Tuning a nanobody against an Actinomycetes ferritin

The starting design was a nanobody that sat with its CDR1 and CDR3 loops against a largely helical, acidic face of ferritin from Actinomycetes. All structures and binding effects described here were computed, and none was measured.

Target sequence: MKMSEDLEVGFGRQITREFGSAMLYRQLAIELELRDLPGMASWMRAHATEELGHADRLIAHLVARGNHPLIGDITVPSIKADNVTELFEIALEAEQEISEAIRELYRLAEEQGDIDSRPTIDWFISEQIEEEDTVGEIVGRLRMVEEDGSGLLRIDAELASSGA

Starting nanobody: QVQLQESGGGLVQAGGSLRLSCAASGRIHGIIIMGWYRQAPGKERELVATITDDGDTNYADSVRGRFTIARDNAKNTVYLQMNSLNPEDTAVYYCNAEKRGLVLGTISDYWGQGTQVTVSS

Predicted complex (target, then binder):
């Protein structure tokens, strides 16, 4: 039933990263609000909420197995961005970091012979493919408009209506 | 995955000048410090100069006043202007970037392949 101590620590680190991702998305929303792009900001806030759900899914797995999830230290990085496209590029890179961390968690579970974690980790592998695809598409469209004001306002309106 | 590409090395006479460039590409968000190190034959790699994303600079004593590091954030490129070169500056010069993960929290170092600087008397 219980997972190994090494795997428990690995999941705890992943839980912490998911909460960190939520905080990063909240900071990105602030940056977009300050740039008068409330649709994009709303999209970021909705995505931050989804990341909290990711953390909860990991917590639920550990609790159901009789393990003790621990949330570690969270540091929100300083956002250094010259333009709107860079804010979404930061989000994309953060998703790529999470995807790599999920792959490492998968390898750890395999090394530990932990079969019961496979459905949970597989869900995250699939989720990360969709996360990278969604953010990547937005980055591509932002690159297309090259910071043109009307293009930015159009994408802002589209993201406001999609809700994530 | 940060890739660093150095350029601008070569042969120069003592007292001369060279300007090195290092362009960063790939997953560049989170780079907090860039800099130059050098390694002469038979010696350990040593710091030459660093610059933070806020523009704070640091120089080795041996190059202070002769070398200037600058950063073009729009191009993700750092430059090392090397003036008043002497034969003791002969080395392979390496670009370095330190990156903090956006959600991972770890600091990683990335290195270029190096560019040769040779100062003849």
């Amino acid at each position: 039933m219980k997972m190994s101590e090494d795997l428990e620590v690995g999941f705890g680190r992943q839980i912490t990263r998911e909460f960190g991702s939520a905080m990063l998305y909240r900071q990105l929303a602030i940056e977009l609000e300050l740039r008068d792009l409330p649709g994009m900001a709303s999209w970021m806030r909705a995505h931050a909420t989804e990341e909290l759900g990711h953390a909860d899914r990991l917590i639920a797995h550990l609790v159901a197995r009789g393990n003790h999830p621990l949330i570690g230290d969270i540091t929100v990085p300083s956002i250094k961005a010259d333009n709107v496209t860079e804010l979404f590029e930061i989000a994309l890179e953060a998703e790529q970091e999470i995807s790599e961390a999920i792959r490492e968690l998968y390898r750890l579970a395999e090394e530990q012979g932990d079969i019961d974690s496979r459905p949970t980790i597989d869900w995250f592998i699939s989720e990360q493919i969709e996360e990278e695809d969604t953010v990547g598409e937005i980055v591509g469209r932002l690159r297309m408009v090259e910071e043109d004001g009307s293009g930015l306002l159009r994408i802002d309106a589209e993201l406001a209506s999609s809700g994530a | 995955q940060v890739q660093l590409q150095e350029s601008g090395g070569g042969l120069v006479q003592a007292g001369g000048s060279l300007r090195l460039s290092c362009a960063a590409s790939g997953r560049i968000h989170g780079i907090i410090i860039m800099g130059w190190y050098r390694q002469a034959p038979g010696k350990e790699r040593e710091l030459v100069a660093t610059i933070t994303d806020d523009g704070d600079t640091n120089y080795a004593d041996s190059v202070r006043g002769r070398f200037t590091i600058a950063r073009d954030n729009a191009k993700n490129t750092v430059y090392l202007q090397m003036n008043s070169l002497n034969p003791e500056d002969t080395a392979v010069y390496y670009c370095n970037a330190e990156k903090r993960g956006l959600v991972l929290g770890t600091i990683s170092d990335y290195w270029g392949q190096g560019t040769q600087v040779t100062v003849s008397s």

Numbering runs sequentially along each chain rather than following an antibody scheme. In CDR1, R27 lay against target E93 and Q96 and formed a salt bridge with E100, while H29 rested on target E89, I90 and E93. Binder D54 in CDR2 paired with target K80, and K99 in CDR3 with target E93. Further along CDR3, L102, V103 and L104 covered target R17, S21, I90, A94 and I98, and each made a backbone hydrogen bond to target E97.

The first mutant combined K99→R and L102→F and was a better predicted binder. R99 bridged both target E93 and E97, where lysine had reached only E93. F102 gave up target A94 but extended to L24 and P77, suggesting that the ring covered this nonpolar patch more fully. The credit could not be divided between them, and both entered the running best.

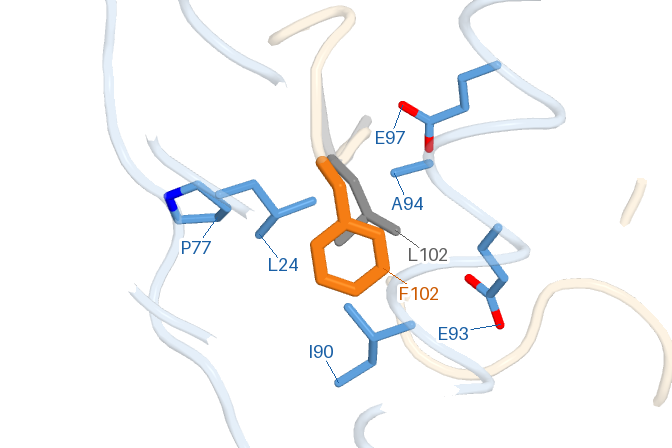
L102→F among target L24, P77, I90, E93, A94 and E97, with the old side chain in gray, the new one in orange and target residues in blue. In every panel, a dashed line is a polar contact in that particular model; the discussion ignores those that don't recur across predictions.

G101→L, in CDR3, was predicted to be severely damaging. The glycine had only grazed target E97, yet with leucine the nanobody could not be placed reliably. A branched, nonpolar group may have suited the nearby carboxylate or the loop's shape poorly.

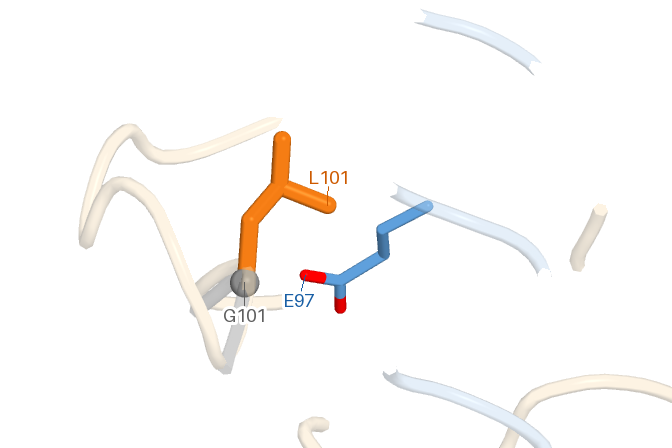
G101→L beside target E97.

G105→P with T106→E, also in CDR3, was expected to enhance affinity. Neither position touched the target consistently before or after, so the contacts did not explain the gain. Proline may have stiffened the loop in a useful shape, but that is conjecture. Both mutations were kept.

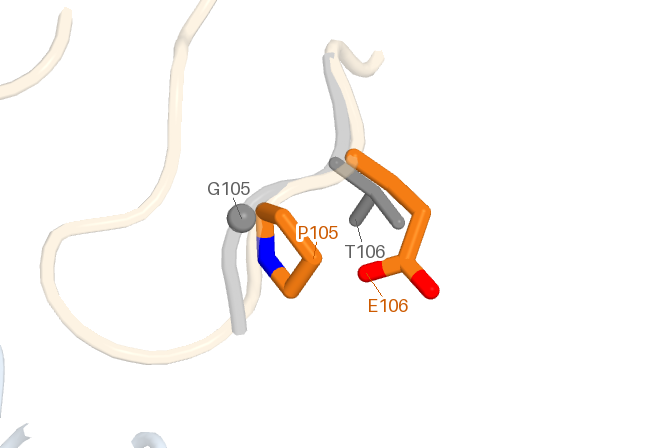
G105→P and T106→E, with no target residue near enough to be drawn.

Pairing R27→P with F102→L gave a poorer predicted binder. P27 still touched target E93 but lacked arginine's hydrogen bond to Q96 and salt bridge to E100. L102 fell short of target L24 and P77, and binder L104 let go of target E97. Either mutation could have been responsible, and neither was kept.

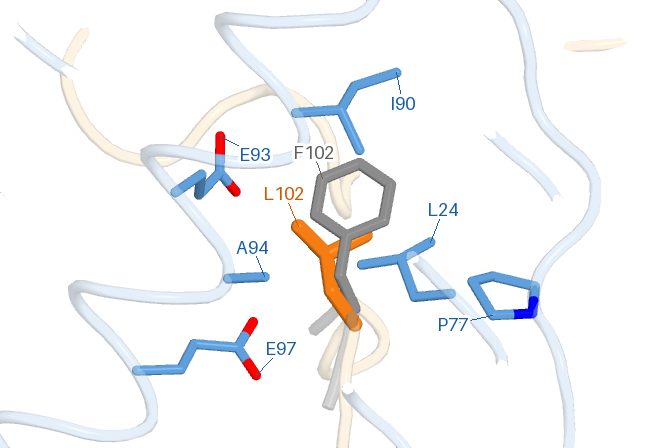
F102→L among target L24, P77, I90, E93, A94 and E97.

F102→L with P105→G was expected to reduce affinity. Leucine again missed target L24 and P77, while G105 merely brushed target T75. The salt bridge from binder R27 to target E100 also disappeared. The repeated loss pointed toward phenylalanine at 102, although that position had not been changed alone.

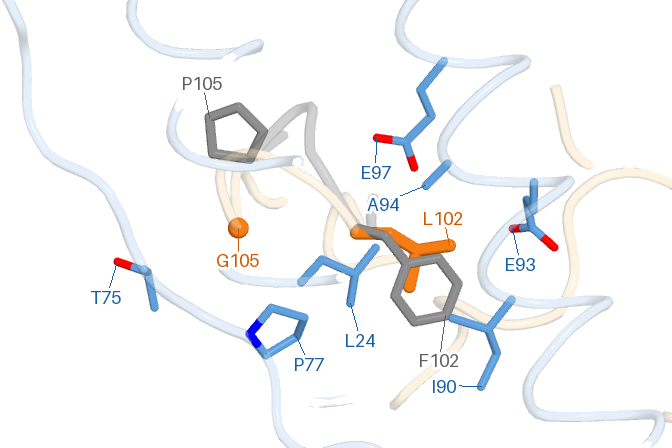
F102→L and P105→G with target L24, T75, P77, I90, E93, A94 and E97.

The CDR1 mutant G30→D was expected to be a much weaker binder. G30 had sat just within reach of target E93, and the mutant yielded no dependable binding arrangement. Charge repulsion was a plausible cause, as was the loss of glycine's backbone freedom.

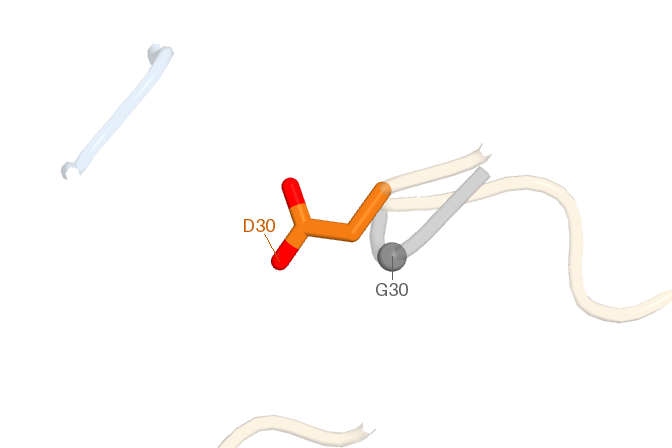
G30→D, with no target residue close enough to appear.

R27→W was predicted to be advantageous. Tryptophan gave up the salt bridge to target E100, but retained a hydrogen bond to Q96 and lay across E93, Q96 and E97. Binder G30 also gained a backbone hydrogen bond to target E93. Glutamate and glutamine have nonpolar stems, and covering them with a broad ring apparently outweighed the lost charge pair. W27 joined the running best.

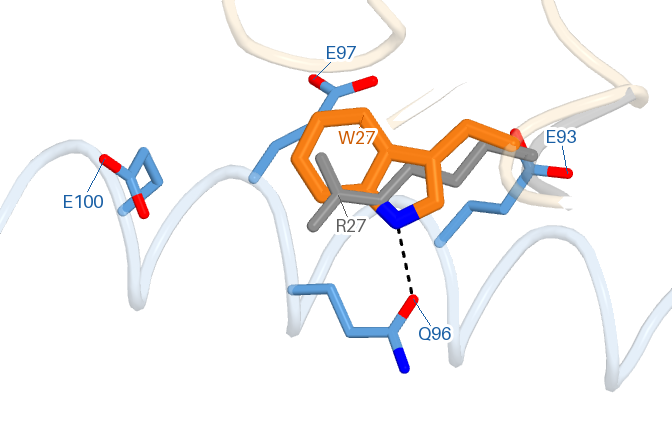
R27→W against target E93, Q96, E97 and E100.

The reversion R99→K produced a poorer predicted binder. Lysine still formed salt bridges with target E93 and E97, but the backbone hydrogen bond from binder G30 to target E93 was lost. This isolated a predicted preference for arginine beyond its charge, perhaps because its wide, flat guanidinium group held the two carboxylates in better positions.

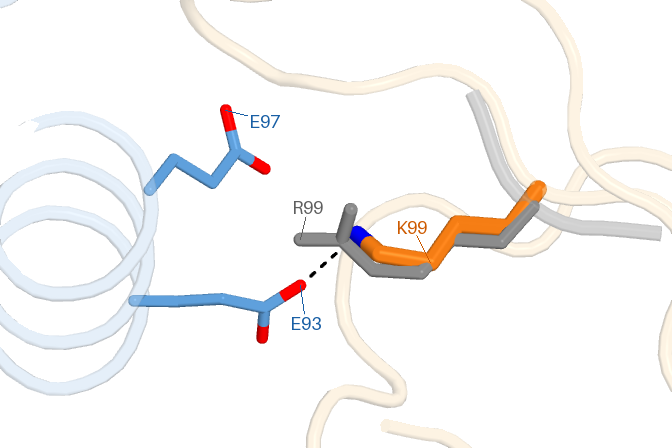
R99→K with target E93 and E97.

Together, R99→A and L104→I were expected to reduce affinity sharply. Alanine lost both salt bridges, and I104 stayed against target R17 and E97 without the backbone hydrogen bond to E97. The nanobody shifted, taking its W27 from target Q96 and E97 toward E86 and E89. That suggested R99 had anchored the pose, though the isoleucine may have contributed.

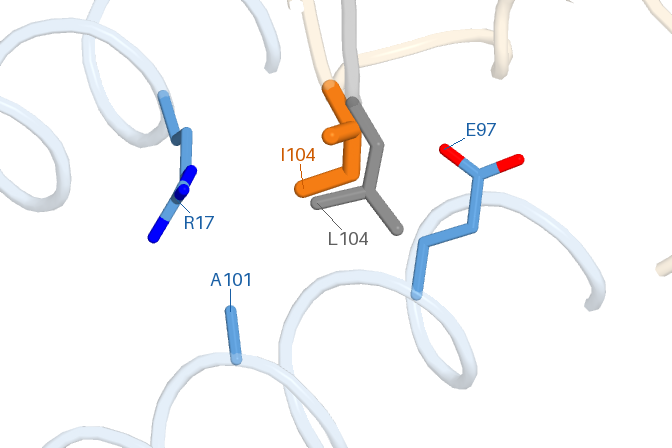
L104→I near target R17, E97 and A101.

G30→E combined with R99→P was predicted to be highly damaging. The original residues had supplied a backbone hydrogen bond to target E93 and salt bridges to E93 and E97, and no trustworthy complex emerged without them. Adding an acid while removing a base probably clashed with this acidic surface, and proline may also have distorted CDR3.

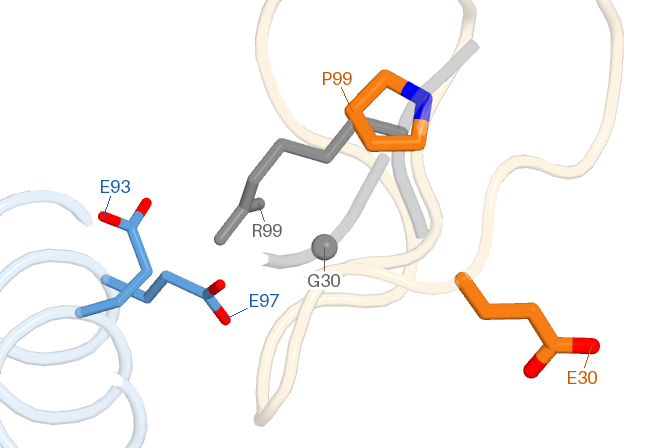
G30→E and R99→P with target E93 and E97.

The mutant carrying H29→K and F102→H was a far poorer predicted binder. K29 gained a salt bridge to target E89 but lost contact with E86 and I90. H102 gained a hydrogen bond to target E93 but left L24 and P77, and binder V103 and L104 no longer lay against target E97. The new polar interactions seemed a poor exchange for the lost packing.

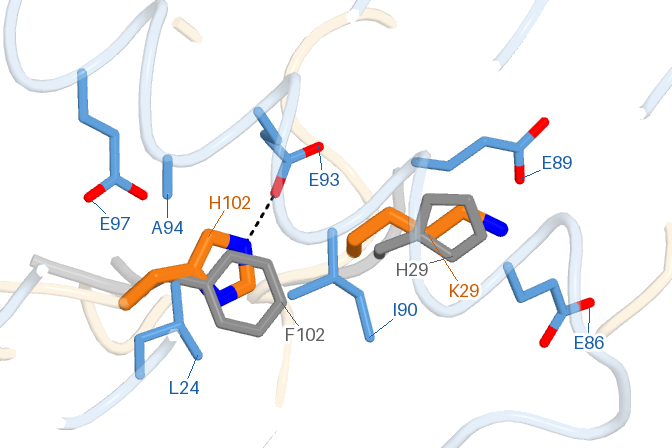
H29→K and F102→H among target L24, E86, E89, I90, E93, A94 and E97.

With G26→E and G101→A, the nanobody was expected to be a much weaker binder. E26 lost glycine's faint contact with target E93, while binder A101 only skimmed target E97, as glycine had. The clearer change was at binder W27, which lost its packing against target E93 and E97 and its hydrogen bond to Q96. A disturbed CDR1 was a reasonable explanation, but neither mutation could be singled out.

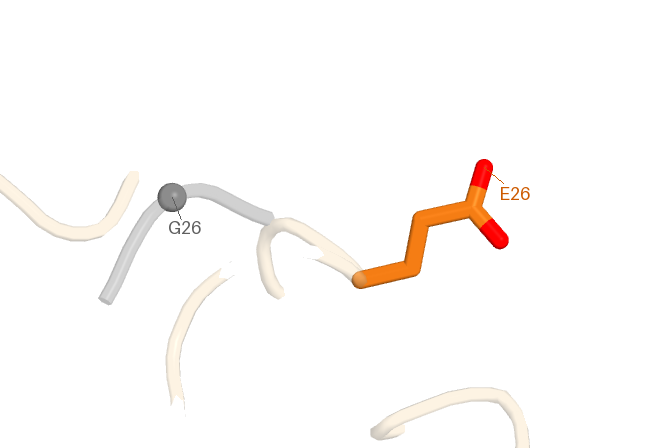
G26→E, with the old binder overlaid on the new pose and no target residue near enough to be drawn.

G101→S was expected to enhance affinity. Serine turned a marginal contact with target E97 into a hydrogen bond, a natural role for a small hydroxyl beside a carboxylate. The loop's contacts also rearranged: binder V103 and L104 lost their backbone hydrogen bonds to target E97, while V103, L104 and P105 picked up target R17, T16 and D73, respectively. The benefit may have come from either effect, and S101 was carried forward.

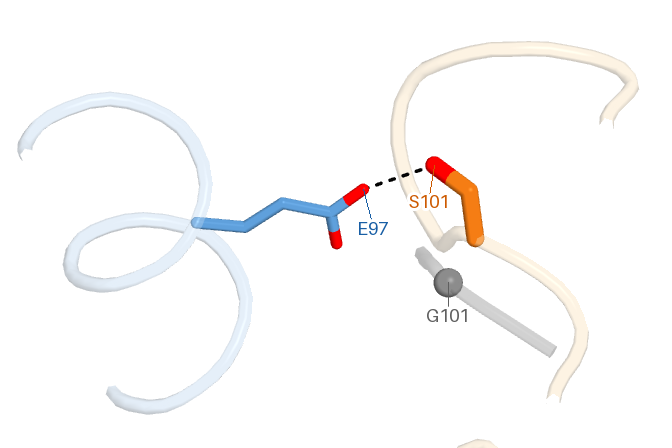
G101→S beside target E97.

S101→Y plus L104→R was predicted to be damaging. Tyrosine leaned on target E97 without replacing serine's hydrogen bond. Binder R104 found a salt bridge with target E104, but left T16 and brought its positive charge close to R17. A salt bridge that binder E106 had by then formed with target R13 was lost too. The repulsion and lost contacts probably outweighed the new pairing.

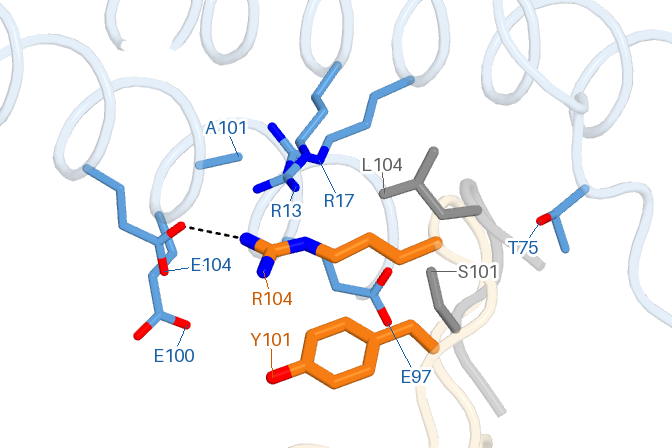
S101→Y and L104→R with target R13, R17, T75, E97, E100, A101 and E104.

On its own, S101→F gave a poorer predicted binder. The ring rested on target E97 but could not supply serine's hydrogen bond, and binder P105 lost target D73. Since both aromatic residues could be accommodated at 101, size alone seemed not to explain the earlier leucine result. The preference appeared to be for a short hydrogen bond donor.

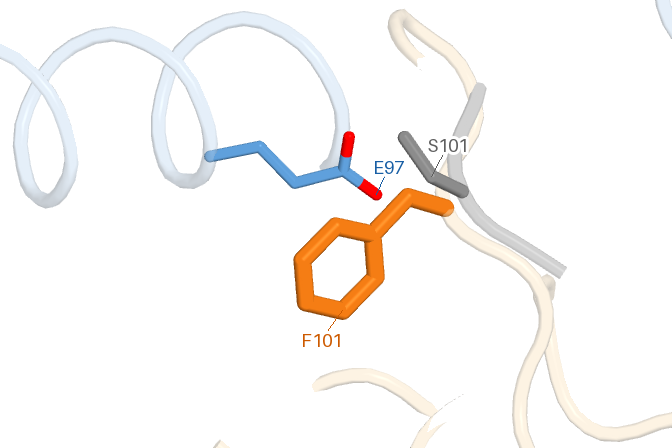
S101→F beside target E97.

The best design overall was therefore the one obtained with G101→S, which also carried R27→W, K99→R, L102→F, G105→P and T106→E. It was a far better predicted binder than the starting nanobody, with a confidently modelled interface.

Final nanobody: QVQLQESGGGLVQAGGSLRLSCAASGWIHGIIIMGWYRQAPGKERELVATITDDGDTNYADSVRGRFTIARDNAKNTVYLQMNSLNPEDTAVYYCNAERRSFVLPEISDYWGQGTQVTVSS

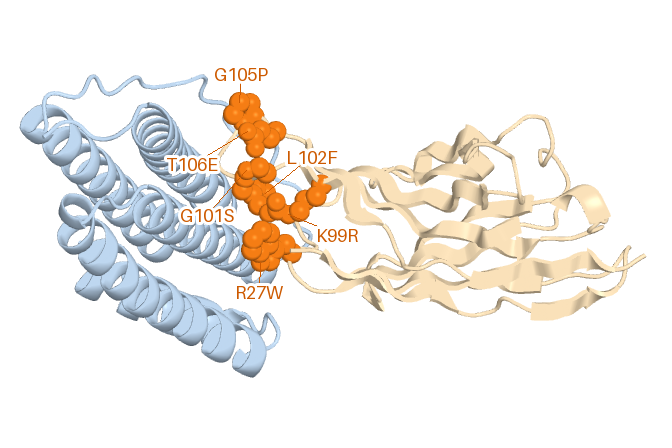
The whole final complex, with the target in pale blue, the binder in pale orange and the side chains that differ from the start as orange spheres.

The predictions favored a binder organized around target E93 and E97, with arginine at 99 bridging both, serine at 101 hydrogen bonding to E97, and the backbone of binder residues 28 to 30 engaging E93. Around that core they favored rings: tryptophan at 27 along the helix and, on the evidence of paired mutations only, histidine at 29 over target E86, E89 and I90 and phenylalanine at 102 reaching target L24 and P77. Nonpolar V103 and L104 lay around target R17, while binder D53 and D54 paired with target K80, and E106 with target R13.

They disfavored acidic replacements for G30, giving up R99 even for lysine, and leucine or aromatic side chains at 101. Less directly, they argued against an acid at 26 and a positive charge at 104 beside target R17. Acidic as this face is, the models did not reward salt bridges gained at the expense of close packing.